The target is the medium subunit of a dehydratase from Propionibacterium.

Target sequence: MRIVEQTRPTIGVGVGPGASAECIDLIRVGMEEEGVPGSVTRADAGDAAALAHGAALASRLGVGVGVDGRRVAVTTEKLDAARPYLVLDVDAGPERVRAMGADAARLVKRMPLIGIGGDRSGSSRNRGHQ

Starting nanobody, numbered sequentially along its chain: QVQLQESGGGLVQAGGSLRLSCTTSGFTFNNWIVSWFRQAPGEEREFVGAIILTNGIAYYADSVKGRFTISRDNAKNTFYLQMNSLKTEDTAVYYCAARSLSIRGGLRPDWFDYWGQGTQVTVSS

Co-folded model of the target and the binder:
């Protein structure tokens, strides 16, 4: 039997040198909590912003997350590569890193296809509820 | 029309190295992703790595990261896959493929419109 095709589209997650496995796992958990899967690919160069933009360009959802040894960035394919939508130092702690994964997924769910306009998602960084 | 042709495949001992070439024509702008895929007998094509031509950043599958490197030579319209520390599990037909960035898509084979004919790599133990 052969299973053909139809995989769910994913957020691109570009991982650079020095990114920790723990940081990557936290980002995936945040995406999973919001119901949008991510696909990880590893790069040999690039800072978080460049990695995120490249991952967005290679994503069916047009959203990318980039991780280097210091920072996490979230962006869309339409934004300037040097100016990602969200940036966080990994030193901010595991809950904030997980929230970046969740925010990438929320960005997908709030923007129907593409484009910038999601400034409102920044105000709910912690999905804490209500 | 966009055309791609792989070369450089062959038989190599485990732990060895091999460099594949993908000669391209018909690219009018840098608005492309060029990717390497591989296919072992009885399996589906598997993503190996890609280079996004607008920024030059290459991305790799976990199974090859640290062992394989993608590079390009614009003067020769050629992309390379340098494969080091080869394992028997790397045995496959290797394909290069291209996708225009003017249409949103992913890195699965179905999103790539232009393909080479493939080159066989065999890694013996």
């Amino acid at each position: 039997m052969r299973i053909v095709e139809q995989t769910r589209p994913t957020i691109g997650v570009g991982v650079g040198p020095g990114a920790s496995a723990e940081c990557i796992d936290l980002i995936r958990v945040g995406m999973e909590e919001e119901g949008v899967p991510g696909s990880v690919t590893r790069a040999d160069a690039g800072d978080a912003a460049a990695l995120a933009h490249g991952a967005a360009l290679a994503s069916r959802l047009g959203v990318g997350v980039g991780v280097d040894g210091r920072r996490v960035a979230v962006t869309t394919e339409k934004l300037d590569a040097a100016r990602p939508y969200l940036v966080l130092d990994v030193d901010a702690g595991p809950e904030r890193v997980r929230a970046m994964g969740a925010d990438a997924a929320r960005l997908v769910k709030r923007m129907p296809l593409i484009g910038i306009g999601g400034d409102r998602s920044g105000s709910s960084r912690n999905r804490g509820h209500q | 029309q966009v055309q791609l042709q792989e070369s450089g495949g062959g038989l190599v001992q485990a732990g060895g190295s091999l460099r594949l070439s993908c000669t391209t024509s018909g690219f009018t702008f840098n608005n492309w992703i060029v990717s390497w895929f591989r296919q072992a007998p009885g399996e589906e094509r598997e993503f190996v790595g890609a280079i996004i031509l607008t920024n030059g950043i290459a991305y790799y599958a976990d199974s090859v990261k640290g062992r394989f490197t993608i590079s390009r030579d614009n003067a020769k319209n050629t992309f390379y896959l340098q494969m080091n520390s080869l394992k028997t599990e790397d045995t496959a037909v290797y394909y290069c493929a291209a996708r225009s960035l003017s249409i949103r898509g992913g890195l699965r084979p179905d999103w790539f419109d232009y393909w080479g004919q493939g080159t066989q790599v065999t890694v013996s133990s």

Every structure and every effect on binding described here is a computational prediction rather than a measurement.

The first step is I52N, in CDR2 of the binder, which is predicted to be strongly unfavorable for binding. I52 rests against target G54, a helix residue with no side chain. Asparagine puts a polar amide where a nonpolar group meets the helix, probably shedding water without gaining a good hydrogen-bond partner. This is an inference, since the variant has no reliable modeled pose. The starting sequence remains the working design.

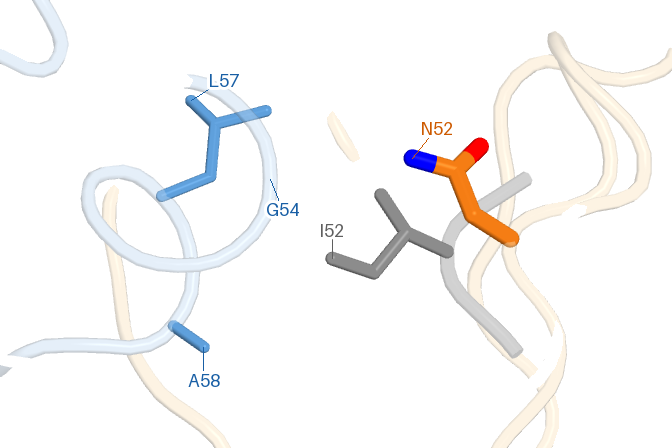
I52N beside target G54, L57 and A58, with the old side chain in gray, the new one in orange and target residues in blue. Throughout, dashed lines are the polar contacts of just the one model drawn; the discussion ignores those that don't recur across predictions.

The G106W variant, altered in CDR3, is compared with the working design, and its predicted binding is far worse. Binder G106 only grazes target A58 and R60, but light contact need not mean spare room. Tryptophan is the largest side chain and may simply not fit between loop and target. The variant cannot be placed with confidence, and glycine stays.

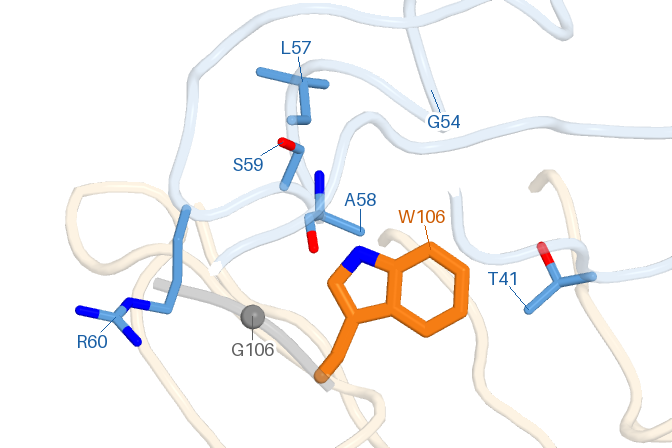
G106W laid onto the earlier design's pose, near target residues including L57, A58, S59 and R60.

After G106L, at the same position, predicted binding deteriorates sharply. Leucine is smaller than tryptophan, yet it too leaves the complex without a dependable pose. Together the two variants suggest that the space beside target A58 and R60 is tight, or that the loop needs a backbone shape that glycine adopts most easily. G106 is retained.

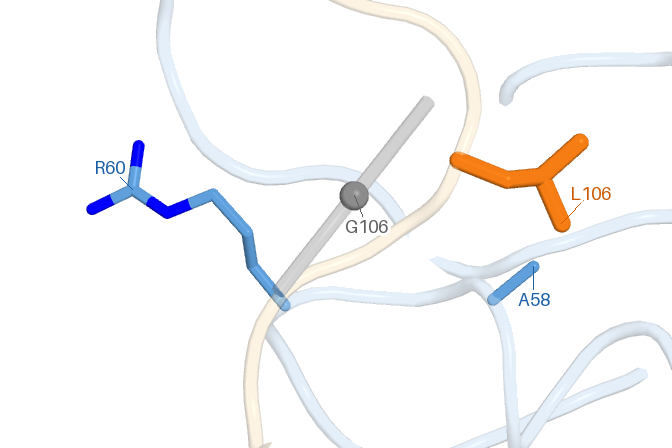
G106L laid onto the earlier design's pose, with target A58 and R60.

When R104W is modeled in CDR3, the complex is greatly destabilized. Binder R104 lies along the target loop of R60, L61 and G62 and forms a salt bridge with target E77. Arginine suits this double role, having a long flexible stem and a charged tip. Tryptophan is rigid and uncharged, so losing the salt bridge is a likely cost, although where its ring would sit is uncertain. The substitution is dropped.

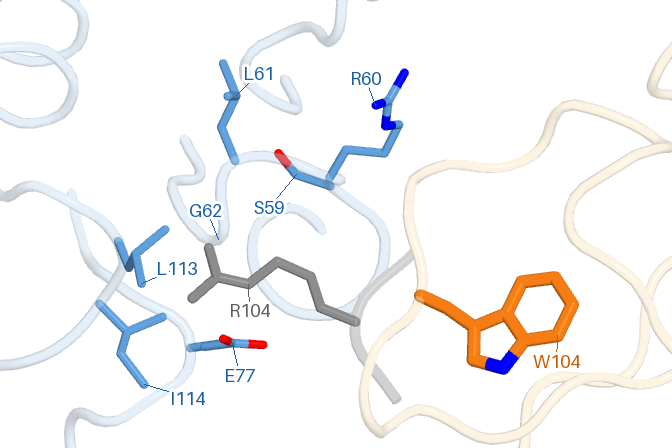
R104W overlaid on the earlier design's pose, among target residues including R60, L61, G62 and E77.

Under G105H, also in CDR3, the interface is expected to become much weaker. Binder G105 skims target L57, A58, S59 and R60, where a helix gives way to a loop. No trustworthy pose emerges with histidine. Its ring plausibly holds the two backbones apart or distorts the turn of CDR3, so the working design keeps this glycine too.

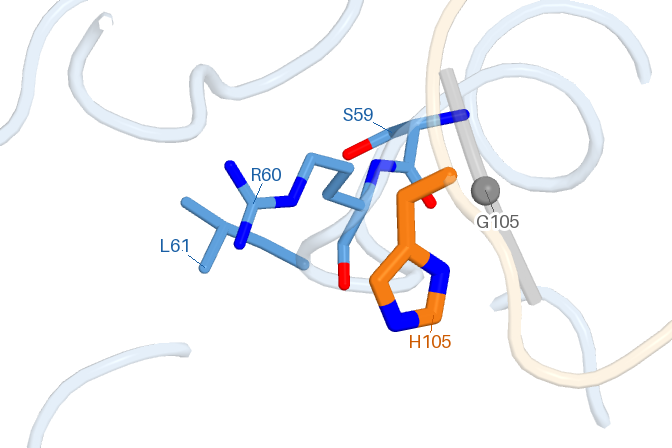
G105H laid onto the earlier design's pose, beside target S59, R60 and L61.

The binder with Y59F, in CDR2, is predicted to bind far more tightly than the working design. Y59 contacts target G14, T41 and A43 on the strands and L51 and G54 on the helix, and it hydrogen-bonds to the backbone of L51. Phenylalanine lacks the hydroxyl and gives up that bond, but its ring keeps G14, T41, A43 and G54 and now reaches A55. Elsewhere, binder N55 gains a hydrogen bond to the backbone of target A50, while binder K65 comes near the similarly charged target R42.

A buried hydroxyl has to repay the cost of leaving water, and one hydrogen bond does not always suffice. This largely nonpolar site seems to prefer a plain ring. Y59F is carried forward into the working design.

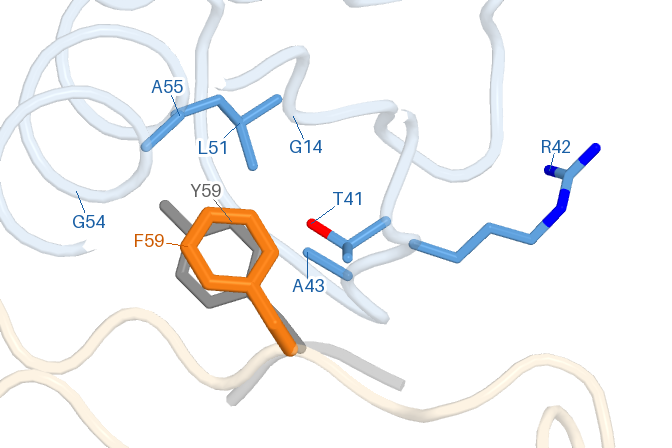
Y59F among target G14, T41, R42, A43, L51, G54 and A55.

L107Y, in CDR3, is computed to be highly unfavorable for binding relative to the new working design. Binder L107 sits against target A58, a simple pairing of aliphatic groups. Tyrosine is longer, flatter and polar at its tip, and it may overfill the space next to the helix. The variant's placement is too uncertain to confirm this, and leucine stays.

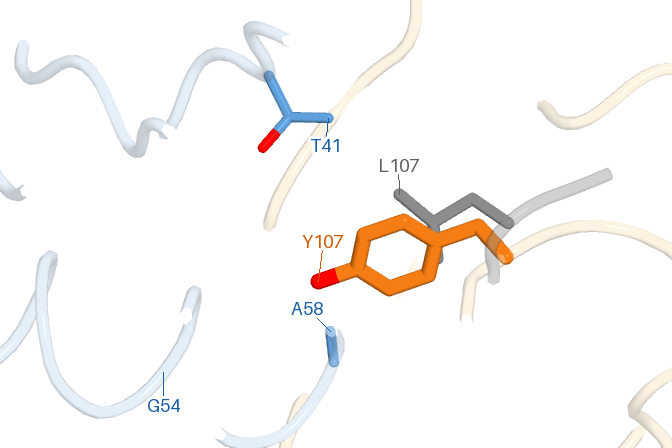
L107Y with target T41, G54 and A58.

The I33M variant, changed in CDR1, is set against the working design, and its modeled binding is much worse. Binder I33 also touches target A58. Methionine is nonpolar as well, but it is longer, unbranched and more flexible, and it yields no convincing pose. Hydrophobic character alone is apparently not enough here, and I33 is kept.

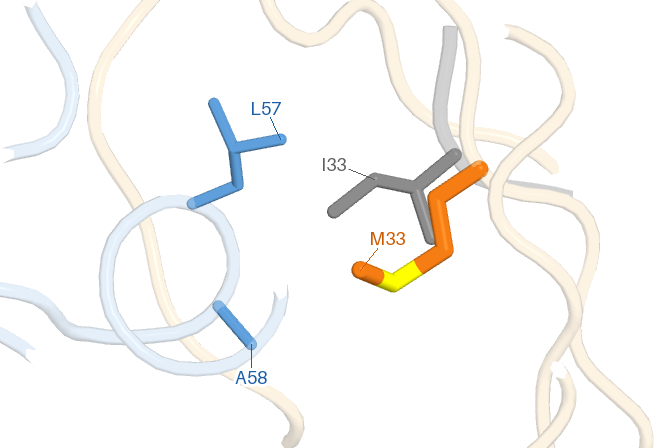
I33M next to target L57 and A58.

With I57W in CDR2, predicted binding of the target falls steeply. In the working design, binder I57 lies against A50 and L51 of the target helix. The much broader indole may crowd this surface and disturb the seating of CDR2, although the variant has no reliable pose from which to read new contacts. It is set aside.

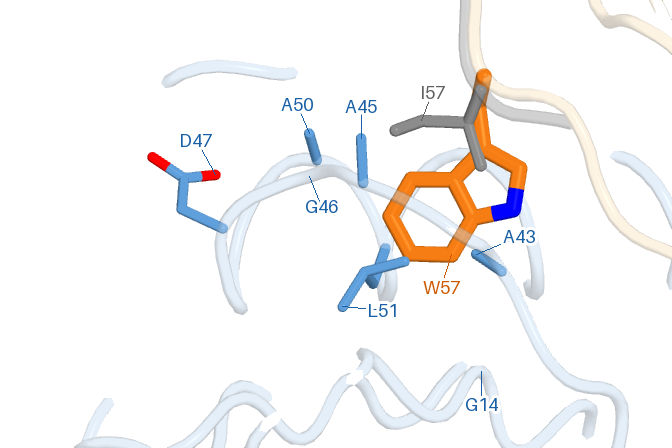
I57W overlaid on the earlier design's pose, near target residues including A45, G46, A50 and L51.

When I33T is modeled, the complex is severely destabilized. Threonine branches close to the backbone, as isoleucine does, but it is shorter and carries a hydroxyl. It probably offers too little nonpolar surface to target A58, and the binder can no longer be positioned with confidence. Branching alone does not seem sufficient either, so the working design is unchanged.

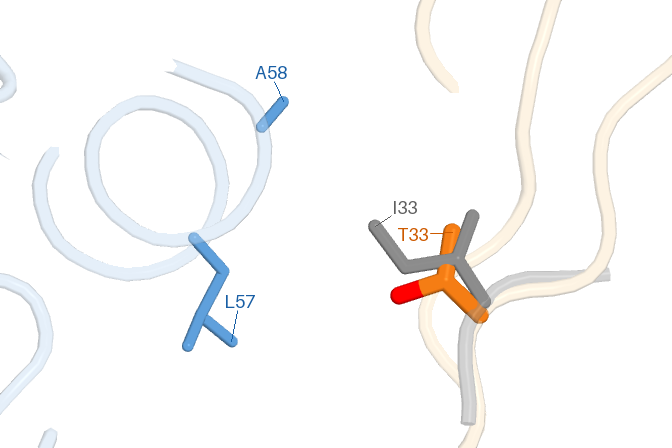
I33T next to target L57 and A58.

Under I33V, the interface is predicted to become far weaker. Valine is branched and nonpolar, just one carbon short of isoleucine, yet its pose is also unresolved. Taken with methionine and threonine, this suggests that the contact with target A58, or the packing of the binder around it, depends on both the length and the shape of isoleucine. I33 stays.

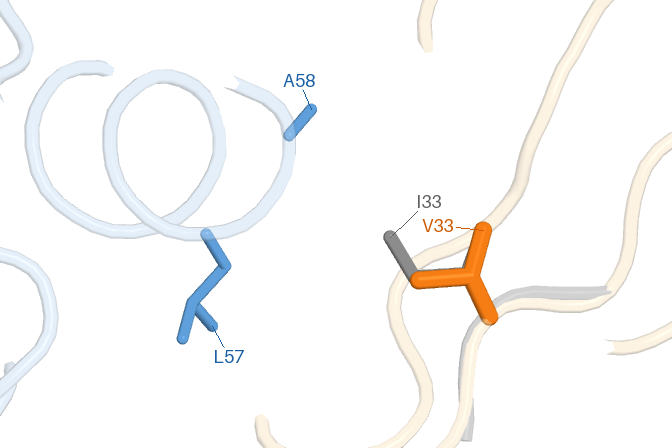
I33V laid onto the earlier design's pose, with target L57 and A58.

The binder with W111D, in CDR3, is expected to bind more tightly than the working design. W111 leans on target R60, and aspartate keeps that contact while adding a salt bridge. Binder G105 also gains a backbone-to-backbone hydrogen bond with target S59, and binder R108 comes to rest on R60, while binder I57 loses its contact with target L51. Pairing the arginine with an opposite charge appears to be worth more than covering it with a large ring, and it may help CDR3 settle. W111D joins Y59F in the working design.

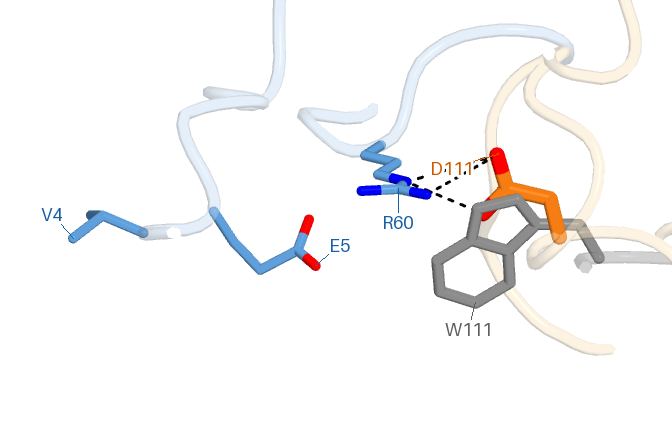
W111D with target V4, E5 and R60.

R108K, in CDR3, is predicted to be about neutral for binding. Binder R108 touches target T7 and R60, which puts two positive charges close together. Lysine keeps the charge but hardly reaches either residue. The lost packing may be offset by reduced repulsion, or these contacts may matter little. The working design keeps R108.

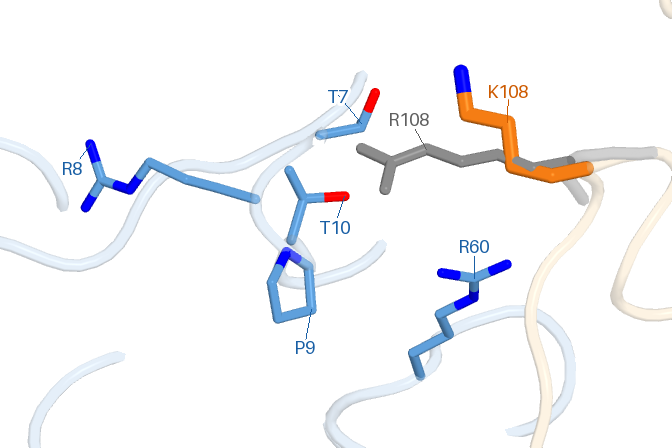
R108K beside target T7, R8, P9, T10 and R60.

The R108Q variant is compared with the working design, and its computed binding is roughly equivalent. Glutamine removes the positive charge near target R60, stays in contact with that residue and hydrogen-bonds to it, but no longer packs against target T7. The new contacts look attractive, yet bring no clear gain. With arginine, lysine and glutamine faring alike, the position seems tolerant, and R108 remains.

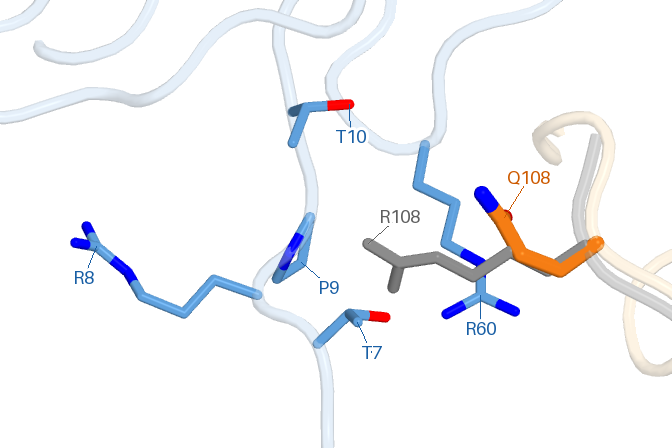
R108Q beside target T7, R8, P9, T10 and R60.

After D110E, in CDR3, predicted binding remains comparable. In the working design, binder D110 forms a salt bridge with target R60. Glutamate, one methylene longer, preserves the bridge and adds some packing against R60. Either acid evidently can reach the arginine, which may be why length makes little difference. D110 is retained.

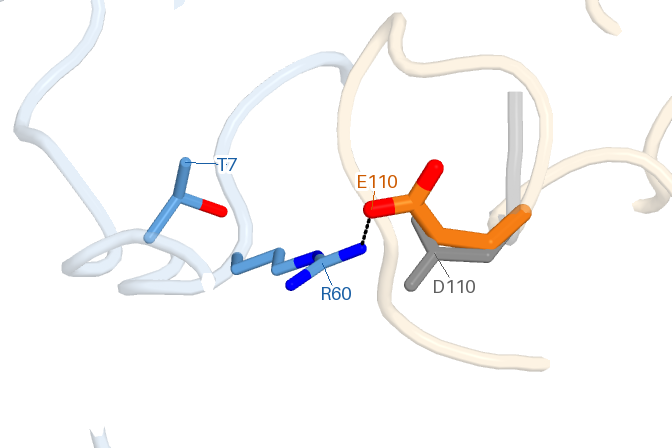
D110E with target T7 and R60.

When I57H is modeled in CDR2, the stability of the complex is essentially unaffected. Histidine trades the contact with target A50 for one with L51. Around it, binder I52 picks up target L57, binder I33 loses target A58, and binder F59 gains A58 while losing target G14 and A43. These shifts seem to balance. The position thus accepts a small polar ring, which points to size as the likely difficulty with tryptophan. I57H is not carried forward.

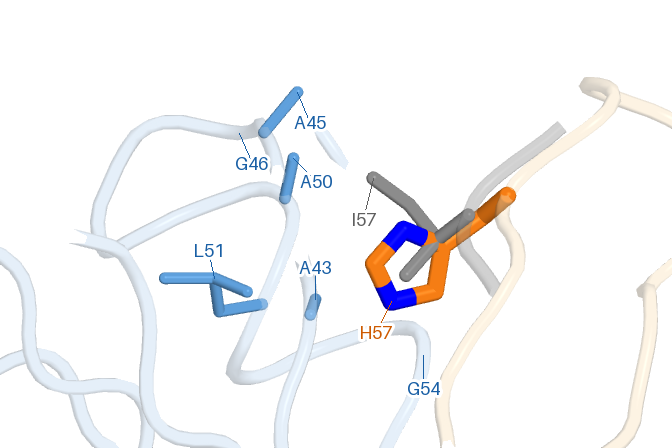
I57H among target A43, A45, G46, A50, L51 and G54.

The best design overall carries Y59F and W111D. Its interface is modeled with confidence, and it is predicted to bind far better than the starting nanobody.

Final sequence: QVQLQESGGGLVQAGGSLRLSCTTSGFTFNNWIVSWFRQAPGEEREFVGAIILTNGIAFYADSVKGRFTISRDNAKNTFYLQMNSLKTEDTAVYYCAARSLSIRGGLRPDDFDYWGQGTQVTVSS

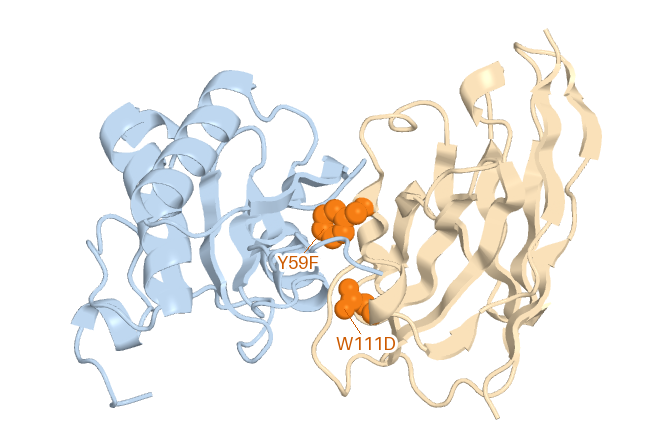
The whole final complex, with the target in pale blue, the binder in pale orange and the side chains that differ from the start as orange spheres.

The predictions favor a binder that meets this target with two kinds of chemistry. The first is closely fitted nonpolar packing on the target helix from A50 to A58 and on the neighboring strands. Binder position 59 does much better with phenylalanine than with tyrosine, even at the price of a hydrogen bond. Binder I52 covers target G54, while binder I33 and L107 meet target A58. Position 33 is especially demanding, favoring isoleucine over even valine, whereas position 57 accepts isoleucine or histidine.

The second is charge pairing around the target loop from S59 to G62. The models favor arginine at binder position 104, where it reaches target E77, and acidic residues facing target R60: aspartate at 111, and aspartate or glutamate at 110. Glycines at binder positions 105 and 106 appear to let CDR3 approach closely, while 108 can be arginine, lysine or glutamine.

In the binder, the predictions argue against bulky replacements for those two glycines, large aromatic rings at 57, 104 or 107, a polar amide at 52, and changes of length or shape at 33. They favor keeping the snug aliphatic contacts, placing a plain aromatic ring between the target's helix and strands, and offering negative charge to target R60.